A single tryptophan gives this site its character: it sits in a loop with phenylalanines on either side and aspartates close by, so the surface offers broad aromatic faces and negative charge within a few residues of each other. It belongs to the target, a GRF-type zinc finger from Anthemideae, a group of plants in the daisy family. The binder is an antibody Fv, a heavy and a light variable domain. Everything here is computed: both the structures and the effect of each substitution are inferred from a structure prediction model, and nothing was measured.

Target: MVVCACGRTAIIRTSWSNYNPGRRFYSCPITGSDCPFIDWFDPPMCQRAVAIIPGLLRGRNNLEHQLREMEQERARIRRRMM

Starting binder, heavy then light chain: VH: QVQLVQSGAEVKKPGSSVKVSCKASGGSIDDLLISWVRQAPGQGLEWMGWIAQVLDKTNYAQKFQGRVIITADESSNTAYMELNSLKSEDTAVYYCAKRQGYSGRRRREPPGFAFDIWGQGTMVTVSS VL: DIVLTQTPLSLPVSLGDQASISCRSSQSLVHSGGNTFLHWYLQKPGQSPKLLIYKVSNRFSGVPDRFSGSGSGTDFTLKISRVEAEDLGVYFCSQISSSGRYTFGAGTKLELK

Folding the sequences together gives this model.
């Protein structure tokens, strides 16, 4: 059983960093904890995944931002038509 | 075999800053938790802080809060410690150290989180 | 922060003696779940510290069995059953708190009489 330095049982989270995209790691279960990094759950990501995933994530985030802007504009237009 | 190699000795004037590097080999800086520990001449060990790059998180000893900046650069596999507003009492050997991780596949017992690999030390002398 | 107090600060010995070094903490080092992250290091002259004992009583790889650690709660002891010349130097206890912060004791110098 993997535990944090604080003694609590670790949970699993996913990294989305540029060097470990999609790689799961053990984390302290307490949100905002000052506990140190525990360990990786997954082995190192292959080089191809590291090369591709960050760009895909940036693309998805950009599309989501554009969608929210469009939804806000549609809501503004609807309010004016009332 | 993880090794930590630090930058060379430095002589600084009071009020200036110093930035010491700690290059890792045999392991990725992302996998390591690097602490900085200093030792004034003839004195004991004093923990300054650590960086956990994967968490985008640092933890500093209260004594150094506001003066120390610990960073890591994944592309060069190097950690850095910058100490600002230097005073003569900052004259010390500065060490980087890696903490113990869980070993192998079994992960049944927590490690000690002790410092199992240390850099060779960097002497920083602060004098006018 | 948790204060670690080592005694004695200097321990003169003859080779072959048994040595005992104490580390006392300002508060219990027992974390939730029962672990105690109390460690011992040896620093020989001109060298970086080396890990000897972690989690109170576990010898690190390559550490001779003449070194043993014991204790609980706030009181901890490092023992050397027969001191050899290579054991001379300064011994530090250390801990990591549940907030991820480390502290060290002031050190105990093991030296020849």
């Amino acid at each position: 059983m993997v535990v944090c330095a604080c003694g609590r049982t670790a949970i699993i989270r996913t990294s989305w960093s540029n060097y470990n995209p999609g790689r799961r790691f053990y984390s302290c279960p307490i949100t905002g904890s000052d506990c140190p990094f525990i360990d990786w759950f997954d082995p190192p990501m292959c080089q191809r995944a590291v090369a591709i995933i960050p760009g895909l994530l940036r693309g998805r985030n950009n599309l989501e931002h554009q969608l929210r802007e469009m939804e806000q504009e549609r809501a503004r237009i609807r309010r004016r038509m009332m | 075999q993880v090794q930590l190699v630090q930058s060379g000795a430095e002589v600084k004037k009071p009020g200036s800053s110093v930035k010491v590097s700690c290059k890792a080999s045999g392991g990725s800086i992302d996998d390591l938790l690097i602490s900085w520990v200093r030792q004034a001449p003839g004195q004991g060990l004093e923990w300054m802080g650590w960086i956990a790059q994967v968490l985008d998180k640092t933890n500093y000893a209260q004594k150094f809060q506001g003066r120390v900046i610990i960073t890591a650069d994944e592309s060069s596999n190097t950690a850095y410690m910058e100490l600002n507003s230097l005073k003569s009492e900052d004259t010390a050997v500065y060490y980087c150290a890696k903490r113990q991780g869980y070993s192998g596949r079994r992960r049944r017992e927590p490690p000690g989180f002790a410092f199992d690999i240390w850099g060779q030390g960097t002497m920083v002398t602060v004098s006018s | 922060d948790i204060v670690l107090t080592q005694t004695p600060l200097s321990l003169p010995v003859s080779l072959g003696d048994q040595a005992s070094i104490s580390c006392r903490s300002s508060q219990s080092l027992v974390h939730s779940g029962g672990n105690t992250f109390l460690h011992w290091y040896l620093q020989k002259p001109g060298q970086s510290p080396k890990l000897l004992i972690y989690k109170v009583s576990n010898r690190f790889s390559g550490v001779p069995d003449r070194f043993s650690g014991s204790g609980s709660g706030t009181d901890f002891t490092l023992k050397i059953s027969r001191v050899e010349a290579e054991d001379l130097g300064v011994y530090f206890c250390s801990q990591i708190s549940s907030s991820g912060r480390y502290t060290f004791g002031a050190g105990t110098k093991l030296e020849l009489k």

Binder residues carry the prefix H: or L:, target residues carry none, and numbering runs sequentially along each chain. The tryptophan is W40. Around it lie F37, I38, D39, F41, D42 and P43, with the N-terminal stretch from V3 to G7 on one side and the strand residues S15, R23, F25 and S27 on another. The model cannot place the starting binder dependably, so its contacts are unknown. Each step below alters the best design so far.

The first step evaluates H to N at position L:31, in the first light-chain loop. This binder is predicted to bind more strongly than the starting design, by a plain margin, and the substitution is kept. What the histidine did cannot be read, but the new L:N31 hydrogen-bonds through its side chain to the backbone of A5 and rests against C6. A small, neutral amide probably suits this tight, polar stretch of backbone.

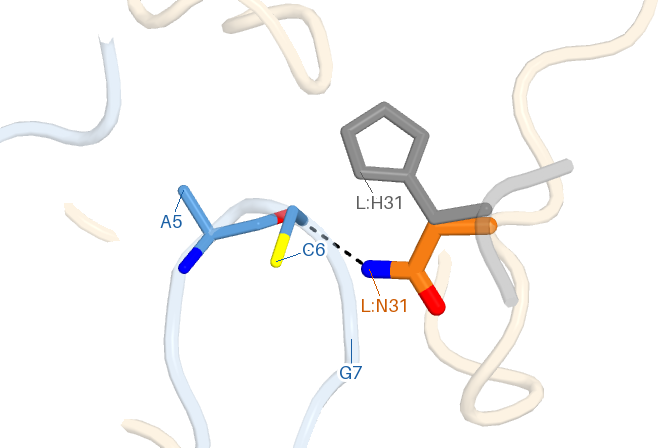
Close-up of H to N at position L:31, with the old side chain in gray, the new one in orange and target residues A5, C6 and G7 in blue. Here and below, any dashes link polar atoms that lie close in one sampled model; the discussion ignores those that don't recur across predictions.

The next step is W to V at position H:50, in the second heavy-chain loop. It likely makes the binder neither tighter nor looser than the best design so far, and the tryptophan stays. H:W50 lies against C35 and P36, while the valine has no lasting contact with the target. The contacts alone would suggest a loss, so they do not explain this result.

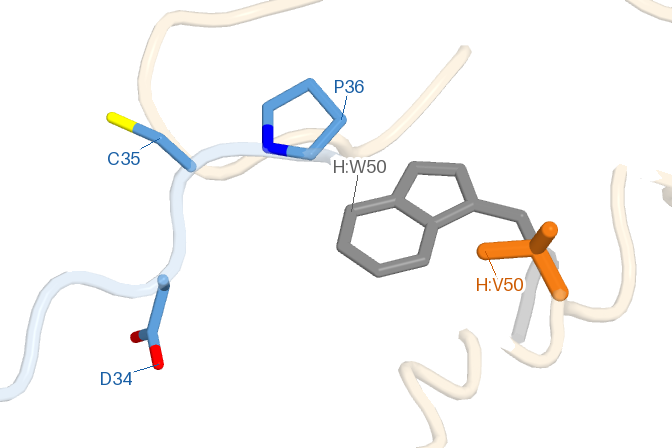
Close-up of W to V at position H:50, with target residues D34, C35 and P36.

Three substitutions come together in the following step: N to F at position H:59, R to I at position H:108 and N to D at position L:31. This variant of the binder is predicted to lose a great deal of affinity, and none of the three is kept. Before the change, H:N59 grazes D34, H:R108 grazes M1, and L:N31 holds A5 and C6. The variant has no dependable placement, so its own contacts cannot be read. Aspartate is close to asparagine in size, so its negative charge may be what disturbs position L:31, but the three effects cannot be separated.

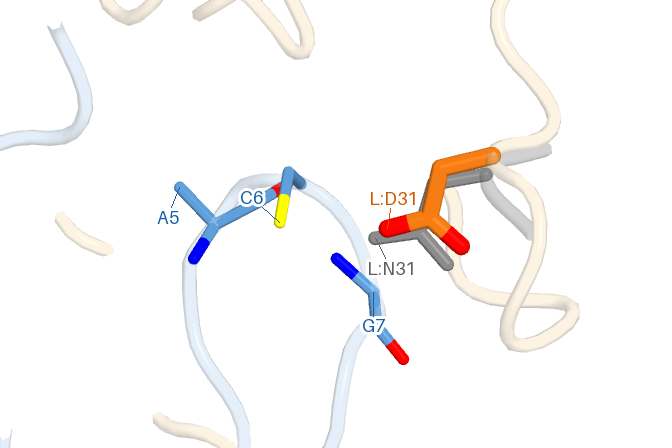
Close-up of N to D at position L:31, with target residues A5, C6 and G7.

Another triple is evaluated next: R to E at position H:99, N to W at position L:31 and S to G at position L:98. This binder is predicted to bind more weakly than the best design so far, and all three are dropped. H:R99, in the third heavy-chain loop, hydrogen-bonds through its side chain to the backbone of F37 and I38 and lies along I38. L:N31 holds A5 and C6, and L:S98 also rests on C6. With no reliable pose for the variant, the cause stays open, though glutamate's reversed charge near D39 is a plausible contributor.

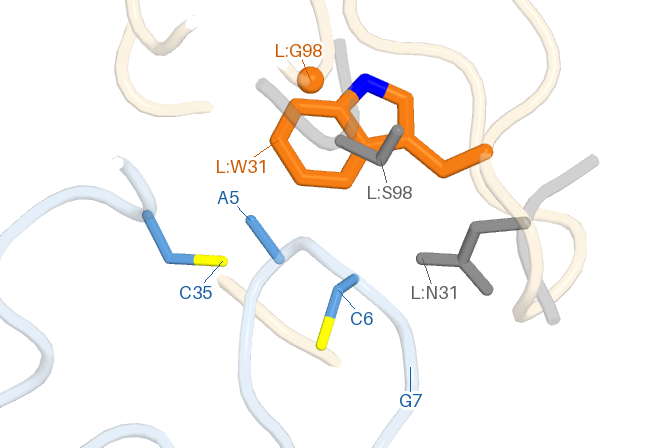
Close-up of N to W at position L:31 and S to G at position L:98, with target residues A5, C6, G7 and C35.

The next three substitutions are D to Y at position H:31, L to G at position H:55 and R to Y at position H:107. Together they likely make the binder looser than the best design so far, and they are not kept. H:D31 forms a salt bridge with R23 and a hydrogen bond to W40, H:L55 covers F25 and F37, and H:R107 rests against V2 and Y26 while its side chain bonds to the backbone of W40. Tyrosine cannot replace aspartate's salt bridge, and glycine has no side chain to cover the phenylalanines. Either could contribute, but the modelled placement is too uncertain to say.

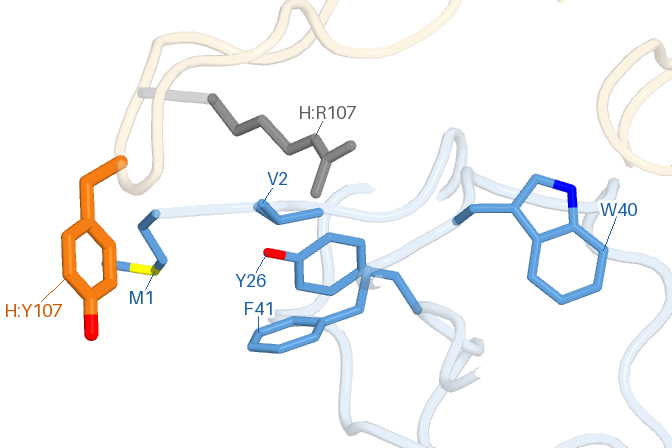
Close-up of R to Y at position H:107, the variant laid onto the earlier design's pose, with target residues M1, V2, Y26, W40 and F41.

P to N at position H:110, in the third heavy-chain loop, follows. The variant is predicted to keep its affinity, and the proline stays. H:P110 lies against V3; the asparagine touches both V2 and V3 and adds a side-chain hydrogen bond to the backbone of V3. Elsewhere, H:D31 trades its bond to W40 for one to N20, and H:Y102 moves from V2 to W40 and P43. These gains and losses may simply offset each other.

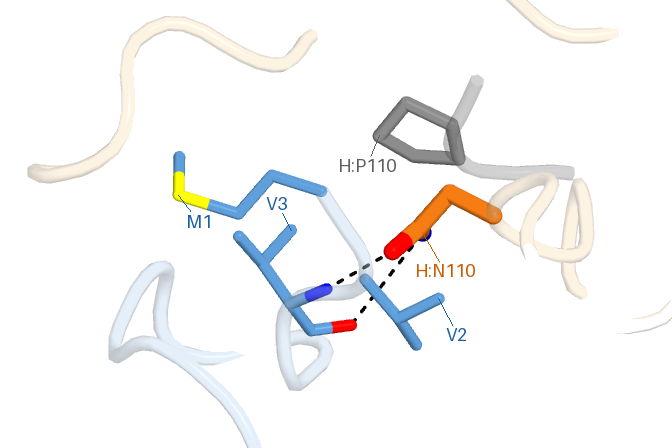
Close-up of P to N at position H:110, with target residues M1, V2 and V3.

The step after that evaluates L to G at position H:32, in the first heavy-chain loop. This binder is predicted to bind more strongly than the best design so far, by a plain margin, and H:G32 is carried forward. The leucine has no lasting contact to lose, and the glycine only grazes F37. Its neighbor H:L33 shifts from F37 to P36, while H:Y102 leaves V2 and V3 for D42 and P43. The smaller residue may give the loop room to resettle, though the contacts do not prove it.

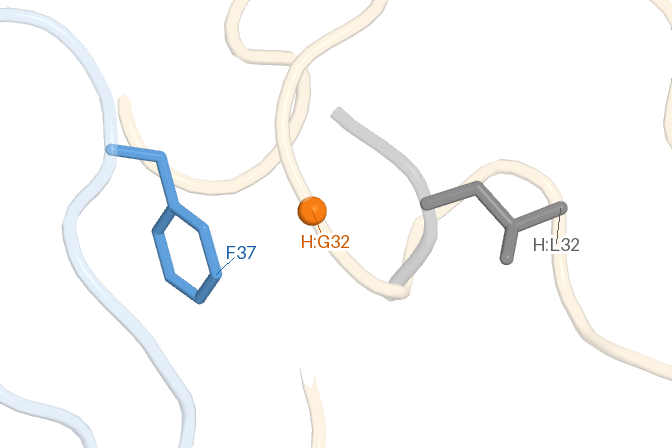
Close-up of L to G at position H:32, the old binder laid onto the new pose, with target residue F37.

Now come D to M at position H:30, V to L at position H:54 and S to Y at position L:98. They likely make the binder much looser than the best design so far, and none is kept. H:D30 hydrogen-bonds to N20 through its side chain and to W40 through its backbone, H:V54 sits among F25, F37 and W40, and L:S98 rests on C6. Methionine cannot offer aspartate's charge or polarity to N20, which may matter, but the variant's pose is undependable and the three changes are not separated.

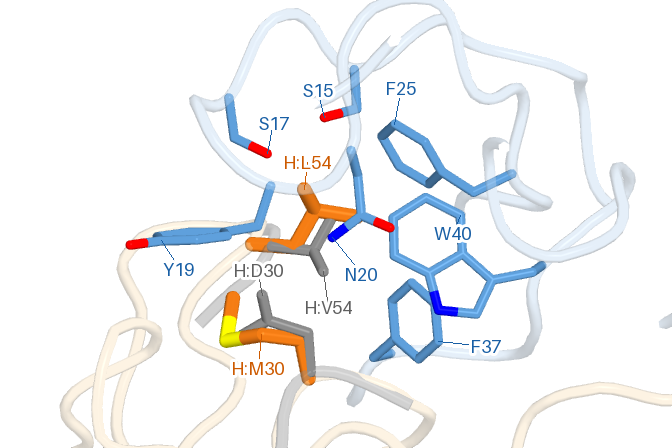
Close-up of V to L at position H:54 and D to M at position H:30, with target residues S15, S17, Y19, N20, F25, F37 and W40.

S to T at position H:28, at the edge of the first heavy-chain loop, is next. This variant of the binder is predicted to keep its affinity, and the serine stays. Neither side chain has a lasting contact with the target, and adding one methyl group to a residue that is not engaged would be expected to change little.

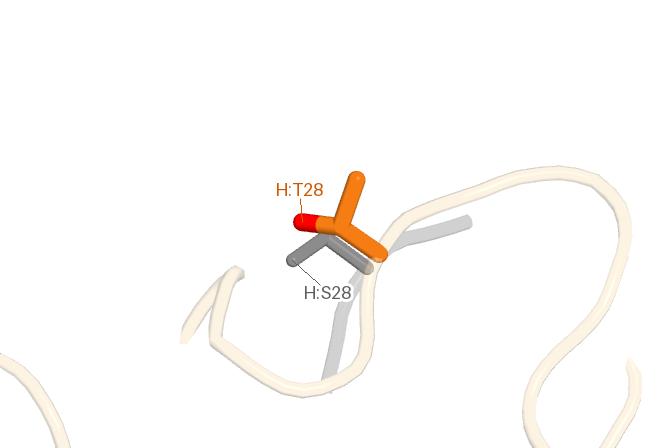
Close-up of S to T at position H:28, with no target residue close enough to be drawn.

The following step evaluates E to W at position H:109. This binder is predicted to bind as strongly as the best design so far, and the glutamate stays. H:E109 only skims M1 and V3, whereas the tryptophan lies against V2. The extra hydrophobic contact brings no predicted benefit, and the contacts do not show why.

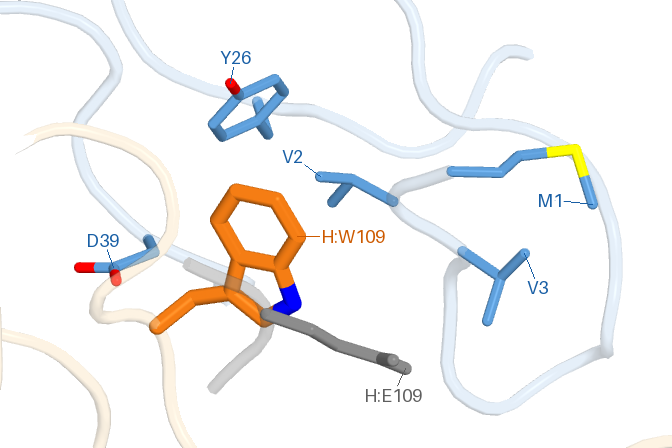
Close-up of E to W at position H:109, with target residues M1, V2, V3, Y26 and D39.

Then G goes back to L at position H:32, along with L to F at position H:33 and G to K at position H:101. Together they likely make the binder neither tighter nor looser than the best design so far, so H:G32, H:L33 and H:G101 remain. The returned leucine again lacks a lasting contact, the phenylalanine reaches F37 and D39 in place of P36, and the lysine lies along D39, which the glycine merely grazed. H:Y102 gives up D42 and P43 for V2, V3 and I38. New contacts may be paying for lost ones.

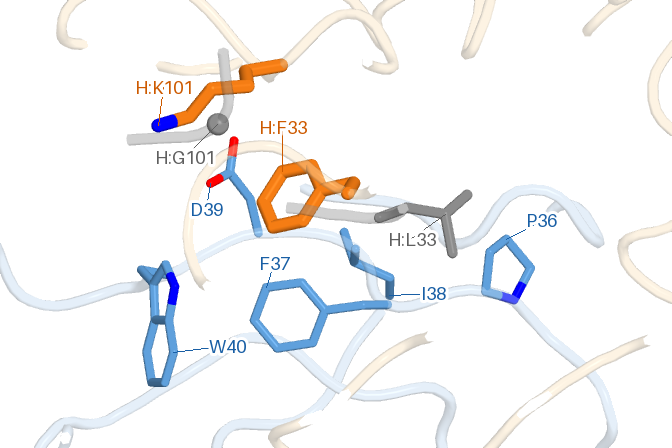
Close-up of L to F at position H:33 and G to K at position H:101, with target residues P36, F37, I38, D39 and W40.

Next are L to E at position H:55, G to S at position H:101 and N to Q at position L:35. The variant is predicted to gain affinity by a plain margin, and all three are carried forward. H:E55 still covers F25 and F37, as the leucine did, and adds a hydrogen bond to S27. H:S101 now bonds to D39, and L:Q35 settles against V3, which the asparagine only brushed. Nearby, H:K57 gains bonds to S33 and to the backbone of C35. Added polar contacts probably help, but the credit is shared.

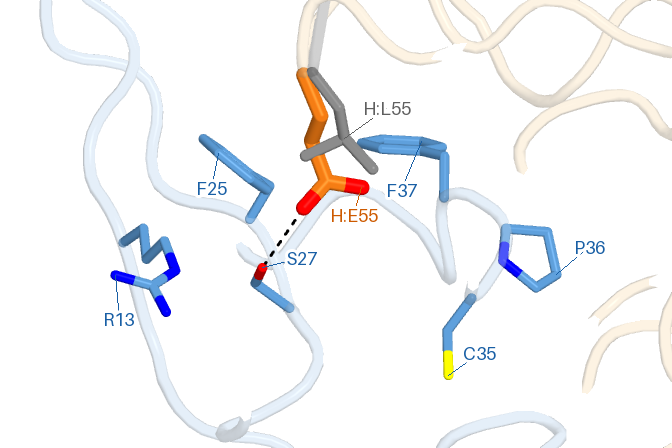
Close-up of L to E at position H:55, with target residues R13, F25, S27, C35, P36 and F37.

Three more are evaluated together: L to S at position H:33, S to T at position H:101 and S to R at position L:99. This binder is predicted to bind more strongly than the best design so far, again by a plain margin, and all three are kept. H:S33 gives up P36 for a side-chain hydrogen bond to the backbone of F37. H:T101 exchanges its bond with D39 for contact with F37 and W40. L:R99 forms a salt bridge with D34, where the serine made only passing contact. H:D30 also gains S17 and Y19. Arginine's positive charge suits D34, though its share of the gain is unknown.

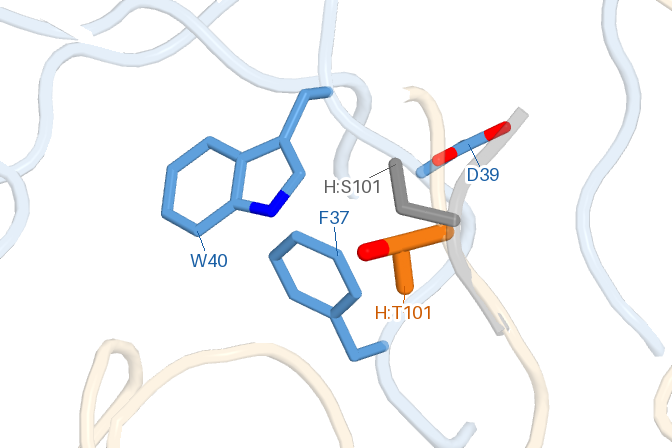
Close-up of S to T at position H:101, with target residues F37, D39 and W40.

Y to I at position H:102 comes next. It likely makes the binder neither tighter nor looser than the best design so far, and the tyrosine stays. H:Y102 lies across W40, F41, D42 and P43, with backbone hydrogen bonds to R23 and D39. The isoleucine keeps the backbone bond to D39, gains one to W40 and loses most of the packing. H:R107 also loses its bonds to the backbone of W40 and F41, while H:R99 gains a salt bridge with D39. That rearrangement may cover the loss of the aromatic ring.

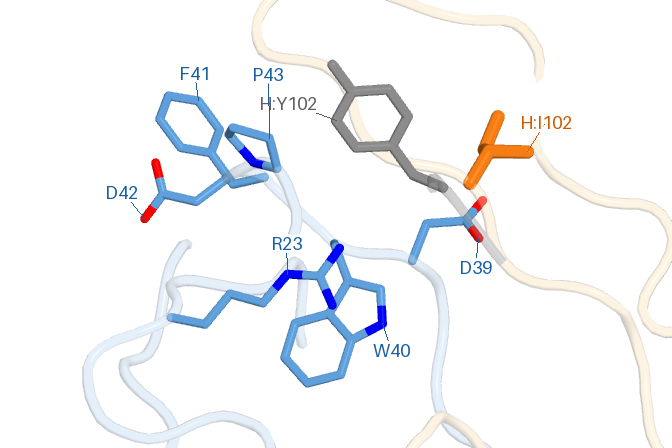
Close-up of Y to I at position H:102, with target residues R23, D39, W40, F41, D42 and P43.

The following step joins D to E at position H:30, G to L at position H:32 and Q to I at position L:35. This variant of the binder is predicted to lose a great deal of affinity, and none is kept. H:D30 bonds to S17 and N20 and to the backbone of Y19; the glutamate keeps only N20. H:L32 finds no lasting contact, and L:I35 just brushes V3, where the glutamine sat firmly. H:S33 also loses its bond to F37. Glutamate has the same charge as aspartate, so its extra length may be the problem at H:30, but the changes are not separated.

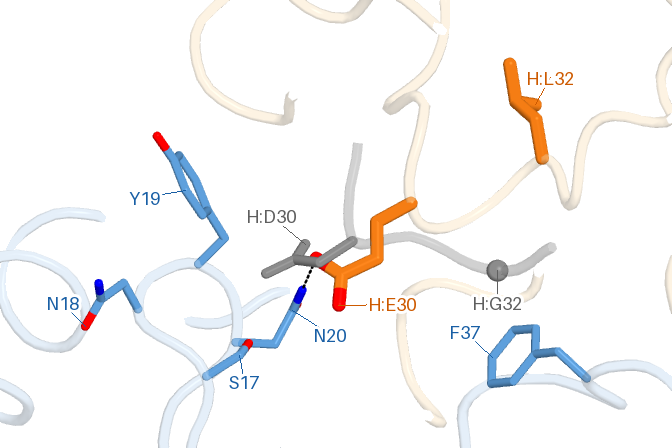
Close-up of D to E at position H:30 and G to L at position H:32, with target residues S17, N18, Y19, N20 and F37.

The overall best is therefore the design that gained H:S33, H:T101 and L:R99, on top of L:N31, H:G32, H:E55 and L:Q35. It is predicted to bind far more strongly than the starting binder, and its modelled interface is confident.

Final binder, heavy then light chain: VH: QVQLVQSGAEVKKPGSSVKVSCKASGGSIDDGSISWVRQAPGQGLEWMGWIAQVEDKTNYAQKFQGRVIITADESSNTAYMELNSLKSEDTAVYYCAKRQTYSGRRRREPPGFAFDIWGQGTMVTVSS VL: DIVLTQTPLSLPVSLGDQASISCRSSQSLVNSGGQTFLHWYLQKPGQSPKLLIYKVSNRFSGVPDRFSGSGSGTDFTLKISRVEAEDLGVYFCSQISSRGRYTFGAGTKLELK

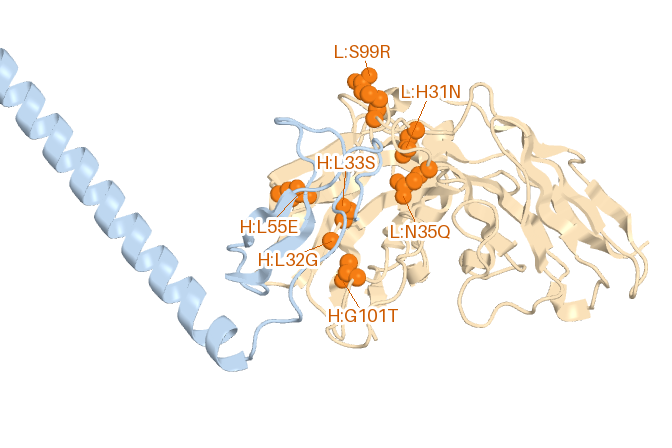
The whole final complex, with the target in pale blue, the binder in pale orange and the side chains that differ from the start as orange spheres.

For this target, the predictions favor a binder that combines polar reach with modest hydrophobic cover. At L:31 they favor a small neutral amide against A5 and C6; aspartate and tryptophan there both appear in weaker combinations. At H:32 glycine beats leucine when tested alone, although leucine is tolerated in one combination. Around F37 and W40, small polar residues at H:33 and H:101 belong to the best design, and H:55 appears to want a side chain that both covers F25 and reaches S27. Aspartate at H:30 serves the S17 to N20 stretch, and a positive charge at L:99 meets D34.

Some positions are forgiving: H:28, H:50, H:102, H:109 and H:110 each accept a single substitution with little predicted change, so a lost or added contact there is a poor guide by itself. The changes to be wary of are removing the charge at H:31, reversing it at H:99, replacing the arginine at H:107, and altering the serine at L:98. All of these come from combinations predicted to be weaker, so they are cautions, not proven rules.